# Antibody Fv replacements against diphthamide biosynthesis protein 3

Our target is diphthamide biosynthesis protein 3, from Eumetazoa: MTVFHDEVEIEDFEYDEETETYYFPCPCGDRFAITKEDLENGEEVATCPSCSLIVKVIYDKEQFMCGEVIEAPKTSENKLELAQS

Our starting antibody Fv, numbered sequentially along each chain: VH: EVQLVESGGGVVQPGRSLRLSCAASGFTFSDSSMHWVRQAPGKGLEWVAVISFIRGDTYYADSVKGRFTISRDNSKSTLYLQMNNLRAEDTAVYYCARLNYVPRSDGGSVAFYFDYWGQGTLVTVSS VL: QSVLTQPPSVSAAPGQKVTISCSGSSSITDLDGVSWYQQLPGTAPKLLIYDASKRHSGIPDRFSGSKSGTSATLGITGLQTGDEADYYCGTVRFRKPGFVFGGGTKLTVL

The predicted pose of the binder on its target:
């Protein structure tokens, strides 16, 4: 039986457009990661590469399987940098 | 054996900068999350900063954010702390520490702890 | 910010037993992974206990750890004068990077 460190809603992840990856902080100082492609394929496990912890990602798989990106809230700093476009 | 040796401490005036180093040996430095922890004279331990080892992510205590920068050079097995705009309240012994972890027996999480510490280096910020 | 509360001091005679408590605030959801550190006068901290109850290599079995709910306890039996030190509990914060230590407990052996 897989035992997750935590269950985290995808909306609580921070999305990095450059890597197309959703991140969430790990207690070890690194980040749990799951890619947009993984989510589109129905994956629900985000892994920390440093300590190998896993969290279960809670999201609407139907919405992702149609190829849409879940709009994760950006950090306050990222929202203020609208000039990226 | 695992060794961590800090250096670079000294007496400086407020507003000045210092760079601390921590030389590591006896383990694979590039596989470890490294931390700085400080202790003001007569006070308890205060966590300061972390740098992760795969992505090099950094995080800071609120008391030092924007003034301190943690970094590492894996080719030299050395951890650094650049301390800018020093204040009197930054006076402390600064320790580097290695974070270790083990899966808990319940299988649901991980326990994290500092298994090795350096001897510390004293930073004194005074006029 | 997470707060771990320890008594400021404890004391006992040589050969006796003491316990040191570590209590979490509401911002710390679980102390199961707590670690304990000994700091002898003028020295760096040294790991005693990790994962609430596991002794680090070389730590004698008169040092023990336990947990209950949001509280953890370090036990020291057969006290020696060389056990006079400050003792700290610590853990990582839930869902945030970083580590938090208790305020420390000074042990006096009288």

Every structure and every effect on binding here comes from computation, and none from experiment.

1. We begin with H:p.Phe112Arg in the binder's heavy chain and L:p.Pro97Gln in its light chain, a pair predicted to impair binding. H:Phe112 originally rests against Pro27, Cys28, Cys51 and Leu53 of the target, whose residues carry no prefix, while L:Pro97 meets Pro25. The candidate cannot be placed reliably. A charge on that nonpolar patch is a plausible problem, but we cannot separate the replacements. The starting design remains our best so far, the incumbent.

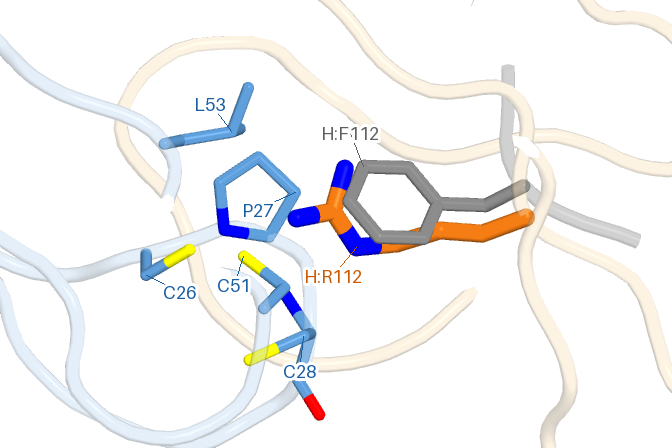
Here is H:p.Phe112Arg, with the old side chain gray, the new one orange, and target residues including Pro27, Cys28, Cys51 and Leu53 blue. Here and below, any dashes link polar atoms that lie close in one sampled model; the text follows the consensus of the predictions, so the two can differ.

2. Next come H:p.Ile54Leu and H:p.Tyr59Asn, both in CDR-H2, and computed binding is essentially unchanged. Leucine keeps isoleucine's contact with Pro49 but not Ser50, and asparagine gives up tyrosine's contact with Gly29. Elsewhere, L:Phe94 leaves Asp6. These contacts seem to matter little in this pose, and we keep the incumbent.

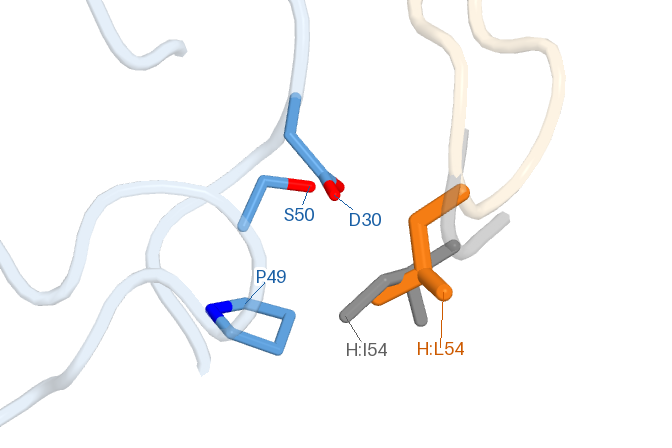
H:p.Ile54Leu appears beside target Asp30, Pro49 and Ser50.

3. With H:p.Gly108Tyr and L:p.Pro97Asn, predicted affinity falls. In the incumbent, H:Gly108 in CDR-H3 only grazes Val3, and L:Pro97 in CDR-L3 lies against Pro25. We get no dependable structure for the candidate. Glycine and proline both shape loops in unusual ways, so losing either could disturb the backbone.

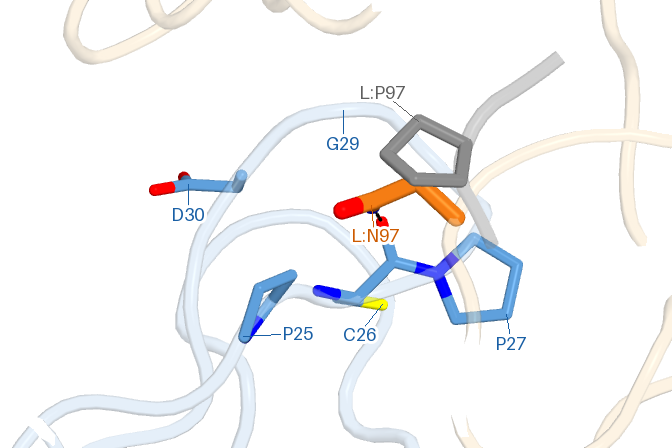
We see L:p.Pro97Asn with target Pro25, Cys26 and Pro27.

4. Now take H:p.Ile54Tyr, H:p.Asp57Val, H:p.Gly108His and L:p.Arg95Gly together. The predicted effect is negative. Beforehand, H:Asp57 forms a salt bridge with Arg31, while L:Arg95 forms one with Asp6 and hydrogen-bonds to the Glu7 backbone. The new pose is uncertain, but valine and glycine cannot supply those charges. That may explain the loss, as might extra bulk at H:54, near Pro49 and Ser50, or at H:108.

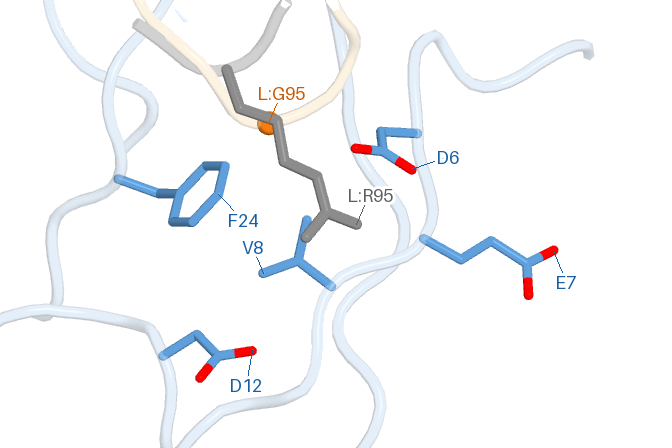
L:p.Arg95Gly is drawn with target Asp6, Glu7 and Val8.

5. H:p.Ser52Tyr, alone in CDR-H2, is predicted to improve binding. Serine touches Gly29 and Asp30; tyrosine lies against Gly29, and the binder repositions. H:Phe53 moves from Ser50 to Cys28 and Gly29, H:Ile54 trades Pro49 for Gly29, and H:Val50 loses Gly29. Glycine leaves its backbone accessible, so a broad ring may fit well there and reseat the loop. This candidate becomes the incumbent.

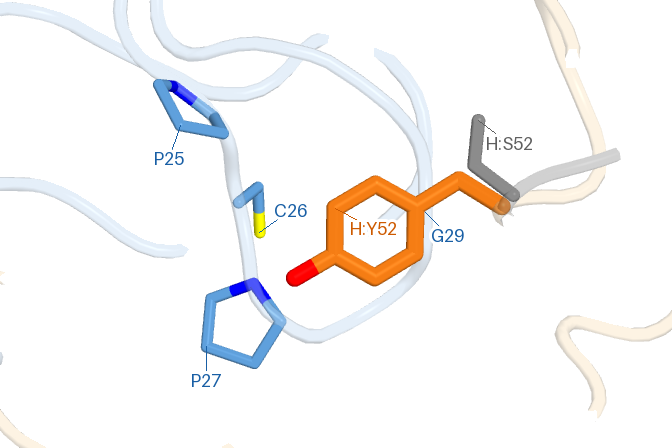
H:p.Ser52Tyr is shown near target Pro25, Cys26, Pro27 and Gly29, with the old binder superimposed on the new pose.

6. Computed binding goes down with H:p.Tyr101Ile. This CDR-H3 tyrosine covers Cys28 and Cys51, and with isoleucine no trustworthy arrangement emerges. Hydrophobicity alone is apparently insufficient: a branched side chain may lack the reach and flat face to span both cysteines.

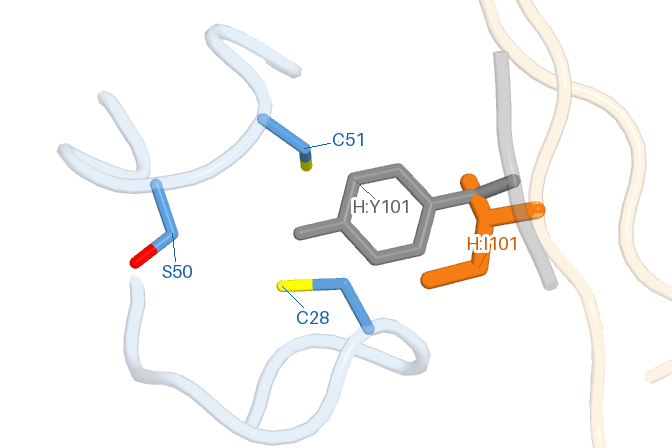
Target Cys28, Ser50 and Cys51 accompany H:p.Tyr101Ile.

7. This candidate combines H:p.Tyr52Ser, H:p.Ile54Val, H:p.Tyr101Phe and L:p.Pro97Ala, and it is about level by the score. CDR-H2 returns toward its starting contacts: H:Ser52 meets Gly29 and Asp30, H:54 moves from those residues to Pro49 and Ser50, and H:Arg55 regains a salt bridge with Asp30. H:Phe101 keeps Cys51 but not Cys28, and L:Ala97 merely brushes Pro25 and its neighbors. Something presumably offsets the loss of H:Tyr52, though we cannot say which replacement. The incumbent stays.

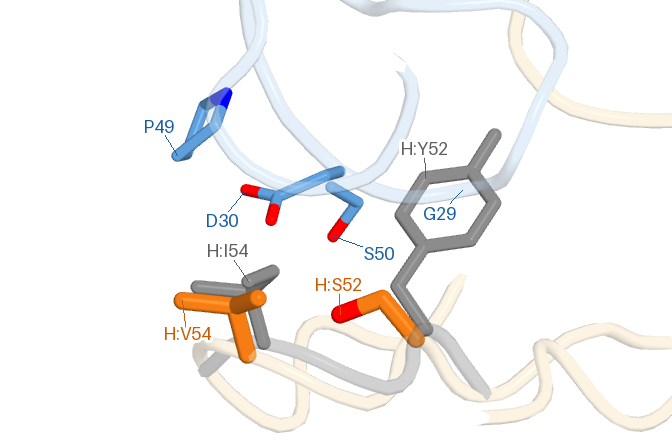
H:p.Ile54Val and H:p.Tyr52Ser appear with target Gly29, Asp30, Pro49 and Ser50, the old binder overlaid on the new pose.

8. Pairing H:p.Ile54Tyr with H:p.Asp106Ile gives a candidate that is inferior by the score. H:Tyr54 still touches Asp30 and exchanges packing against Gly29 for a backbone hydrogen bond. H:Ile106 in CDR-H3 reaches Val3, where aspartate has no stable partner, and H:Phe53 picks up Asp30. These apparent gains do not explain the result, so we should be wary of equating more contacts with a better design.

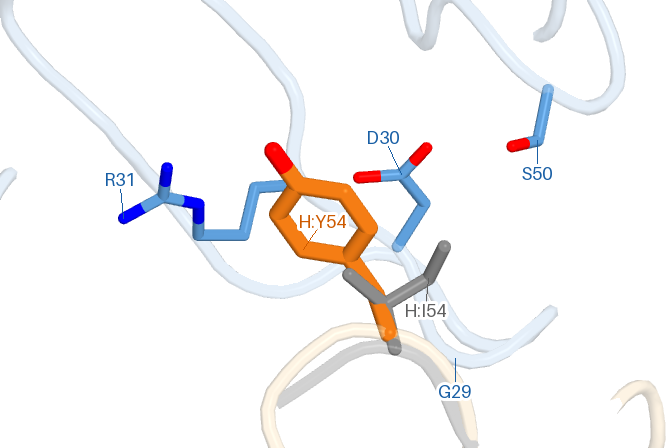
This view shows H:p.Ile54Tyr with target Gly29, Asp30, Arg31 and Ser50.

9. For H:p.Ser109Thr in CDR-H3, the predicted effect is roughly neutral. Serine skims Leu53, whereas threonine, with its extra methyl group, leans on Val3. That small nonpolar contact seems to add little, and we do not carry it forward.

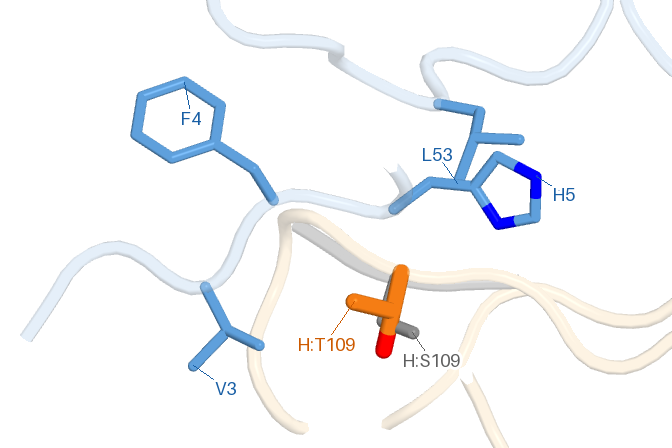
H:p.Ser109Thr is pictured with target Val3, Phe4, His5 and Leu53.

10. Consider H:p.Tyr52Trp, H:p.Arg55Lys, H:p.Gly108Ile and H:p.Phe112Tyr. Predicted affinity falls sharply. The incumbent has H:Tyr52 on Gly29, H:Arg55 on Arg31, H:Phe112 on Pro27, Cys28 and Leu53, and H:Gly108 just reaching the target's Val3, Leu53 and Ile54. The candidate has no credible pose to compare. Crowding at H:108 or a buried hydroxyl at H:112 could contribute, but neither is tested alone.

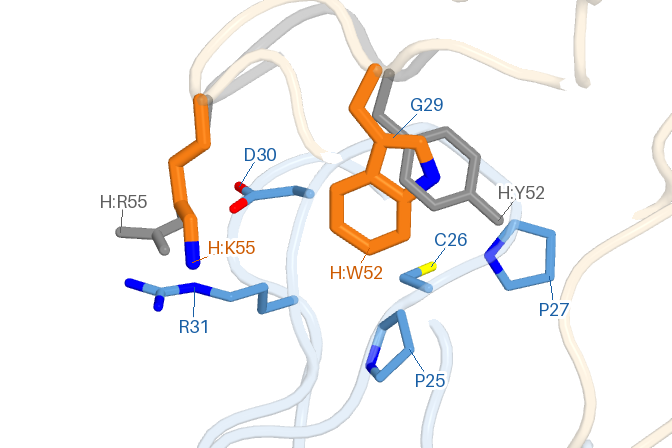
H:p.Tyr52Trp and H:p.Arg55Lys are shown near target Pro27, Gly29, Asp30 and Arg31, with the candidate superimposed on the earlier design's pose.

11. Together, H:p.Tyr52Trp, H:p.Tyr101Ile, L:p.Asp30Arg and L:p.Phe94Leu are predicted to impair binding. Tryptophan extends beyond Gly29 to Asp30 and Ser50, L:Arg30 in CDR-L1 makes new hydrogen bonds to the Phe4 and His5 backbone, and L:Leu94 retains His5 and Asp6. But H:Ile101 misses Cys51, and in the altered pose H:Phe53 and H:Ile54 leave Gly29, although H:Arg55 pairs with the target's Asp30. Since H:Ile101 is unfavorable alone, it is a reasonable suspect.

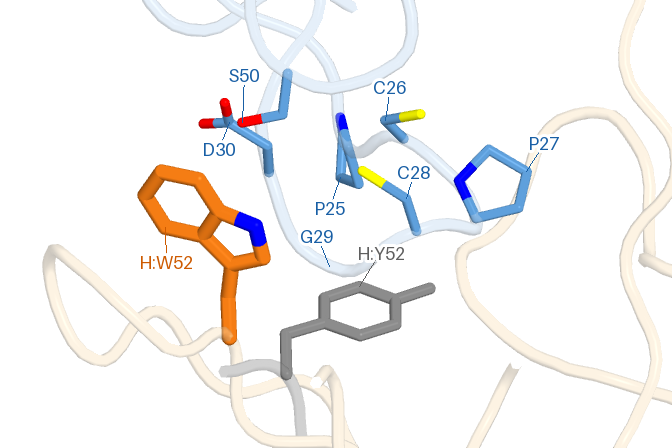
We see H:p.Tyr52Trp with target Pro25 through Asp30, and Ser50.

12. With L:p.Pro97Leu by itself, computed binding goes down. Proline sits against Pro25, while the leucine candidate cannot be positioned with confidence. Both residues are nonpolar, which suggests that side-chain shape or loop geometry matters here.

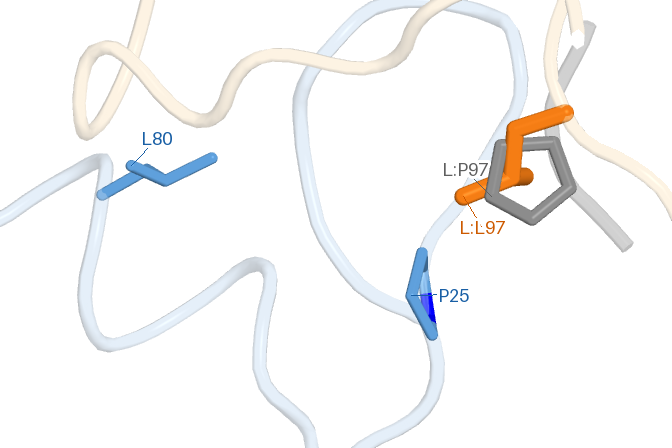
L:p.Pro97Leu appears with target Pro25 and Leu80.

13. The predicted effect of H:p.Tyr52Glu is negative. Glutamate still touches Gly29, but H:Phe53 loses Cys28 and H:Ile54 loses Gly29, contacts that arrive with the tyrosine. This supports the idea that the ring helps position its neighbors. A negative charge near the target's Asp30 may also be unwelcome.

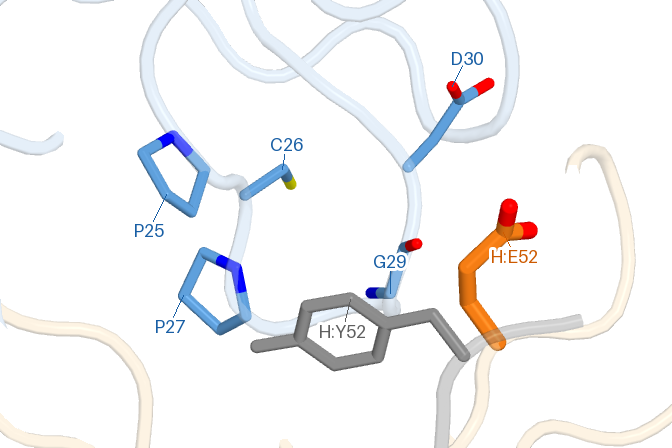
H:p.Tyr52Glu is drawn beside target Pro27, Gly29 and Asp30.

14. Now we have H:p.Tyr101Thr, which is far inferior by the score. The ring that covers Cys28 and Cys51 is removed, and no reliable complex is predicted. Threonine branches like isoleucine but is smaller and more polar, which may be why it costs more.

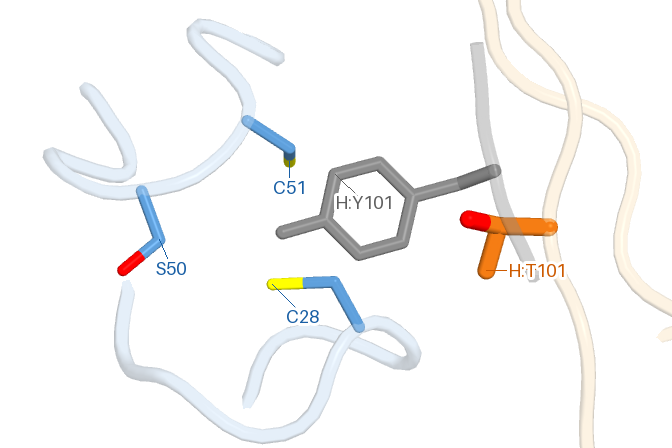
This view shows H:p.Tyr101Thr with target Cys28, Ser50 and Cys51.

15. With H:p.Ile54Val and L:p.Pro97Met, predicted affinity rises. Valine preserves the contacts with Gly29 and Asp30 and adds a backbone hydrogen bond to Gly29; methionine stays on Pro25. L:Phe94 exchanges His5 for Val8 and Phe24, H:Leu99 gains Cys28, and L:Arg95 loses a backbone hydrogen bond with Asp6. Flexible, unbranched methionine may fit where leucine does not, but the credit belongs to the pair. Both enter the incumbent.

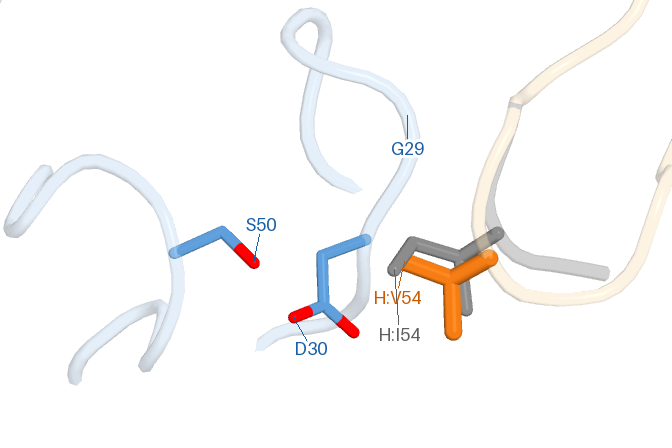
Target Gly29, Asp30 and Ser50 accompany H:p.Ile54Val.

16. Take H:p.Ser33Ala, H:p.Arg55Phe, H:p.Asp106Glu and L:p.Leu31Gly together, and computed binding goes up. H:Arg55 holds a positive charge close to Arg31; phenylalanine keeps the contact without that repulsion, and H:Asp57 recovers its salt bridge to Arg31. H:Ala33 in CDR-H1 forfeits serine's hydrogen bond to the Cys28 backbone. H:Glu106, like aspartate, hardly reaches Val3, and L:Gly31 now grazes His5. Elsewhere, H:Phe53 gains a backbone hydrogen bond with Gly29, L:Phe94 swaps Val8 for His5, and H:Val54 and H:Leu99 lose packing against Gly29 and Cys28, respectively. Relief around Arg31 is a plausible explanation, though not an isolated one. This candidate becomes the incumbent.

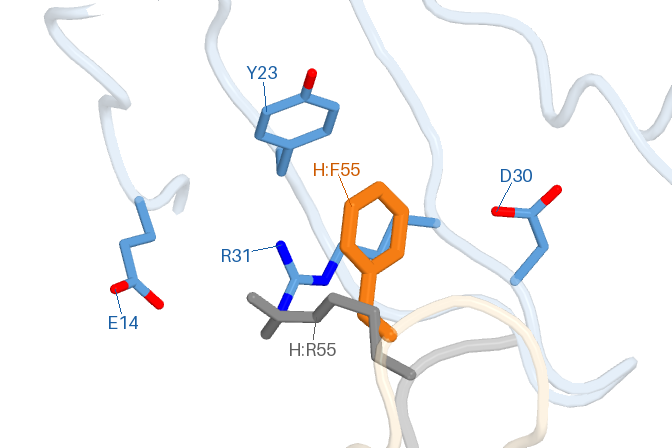
H:p.Arg55Phe is pictured with target Glu14, Tyr23, Asp30 and Arg31.

That incumbent is our best design overall, far superior to the start by the score and with a confidently predicted interface. It carries H:p.Ser33Ala, H:p.Ser52Tyr, H:p.Ile54Val, H:p.Arg55Phe, H:p.Asp106Glu, L:p.Leu31Gly and L:p.Pro97Met.

Here is its sequence: VH: EVQLVESGGGVVQPGRSLRLSCAASGFTFSDSAMHWVRQAPGKGLEWVAVIYFVFGDTYYADSVKGRFTISRDNSKSTLYLQMNNLRAEDTAVYYCARLNYVPRSEGGSVAFYFDYWGQGTLVTVSS VL: QSVLTQPPSVSAAPGQKVTISCSGSSSITDGDGVSWYQQLPGTAPKLLIYDASKRHSGIPDRFSGSKSGTSATLGITGLQTGDEADYYCGTVRFRKMGFVFGGGTKLTVL

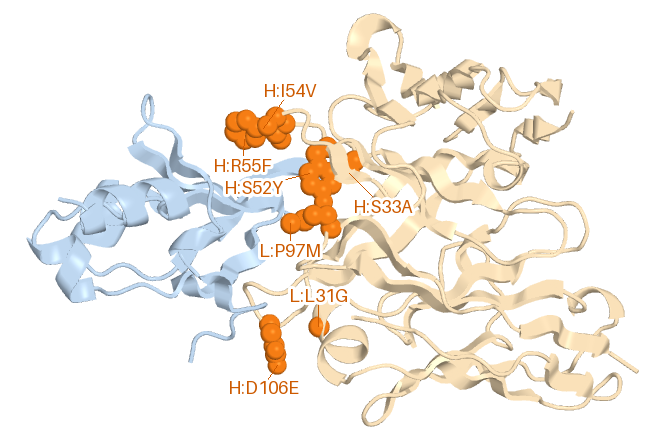
The whole final complex shows the target in pale blue and the binder in pale orange, with side chains that differ from the start as orange spheres.

So what does this target want? The predictions favor aromatic side chains around its Cys26 to Gly29 stretch and neighboring Cys51 and Leu53. Single replacements give the clearest support for H:Tyr52 and H:Tyr101. H:Phe53, H:Val110 and H:Phe112 extend that cover, while the backbones of H:Phe53 and compact H:Val54 hydrogen-bond to Gly29. H:108 is best left as glycine, its backbone bonding to the target's Ile54.

At the charged sites, the predictions favor acidic H:Asp57 and neutral H:Phe55 beside Arg31, and basic L:Arg95 opposite Asp6. The light chain also supplies nonpolar packing, with L:Met97 on Phe24 and Pro25, and L:Phe94 against a patch that includes Phe24, Pro27, Phe32 and Val55.

They disfavor isoleucine or threonine at H:101, glutamate at H:52 and leucine at L:97. With less certainty, because these appear only in combinations, they also argue against tryptophan at H:52, tyrosine at H:54, bulk at H:108, and more polar side chains at H:112 or L:97.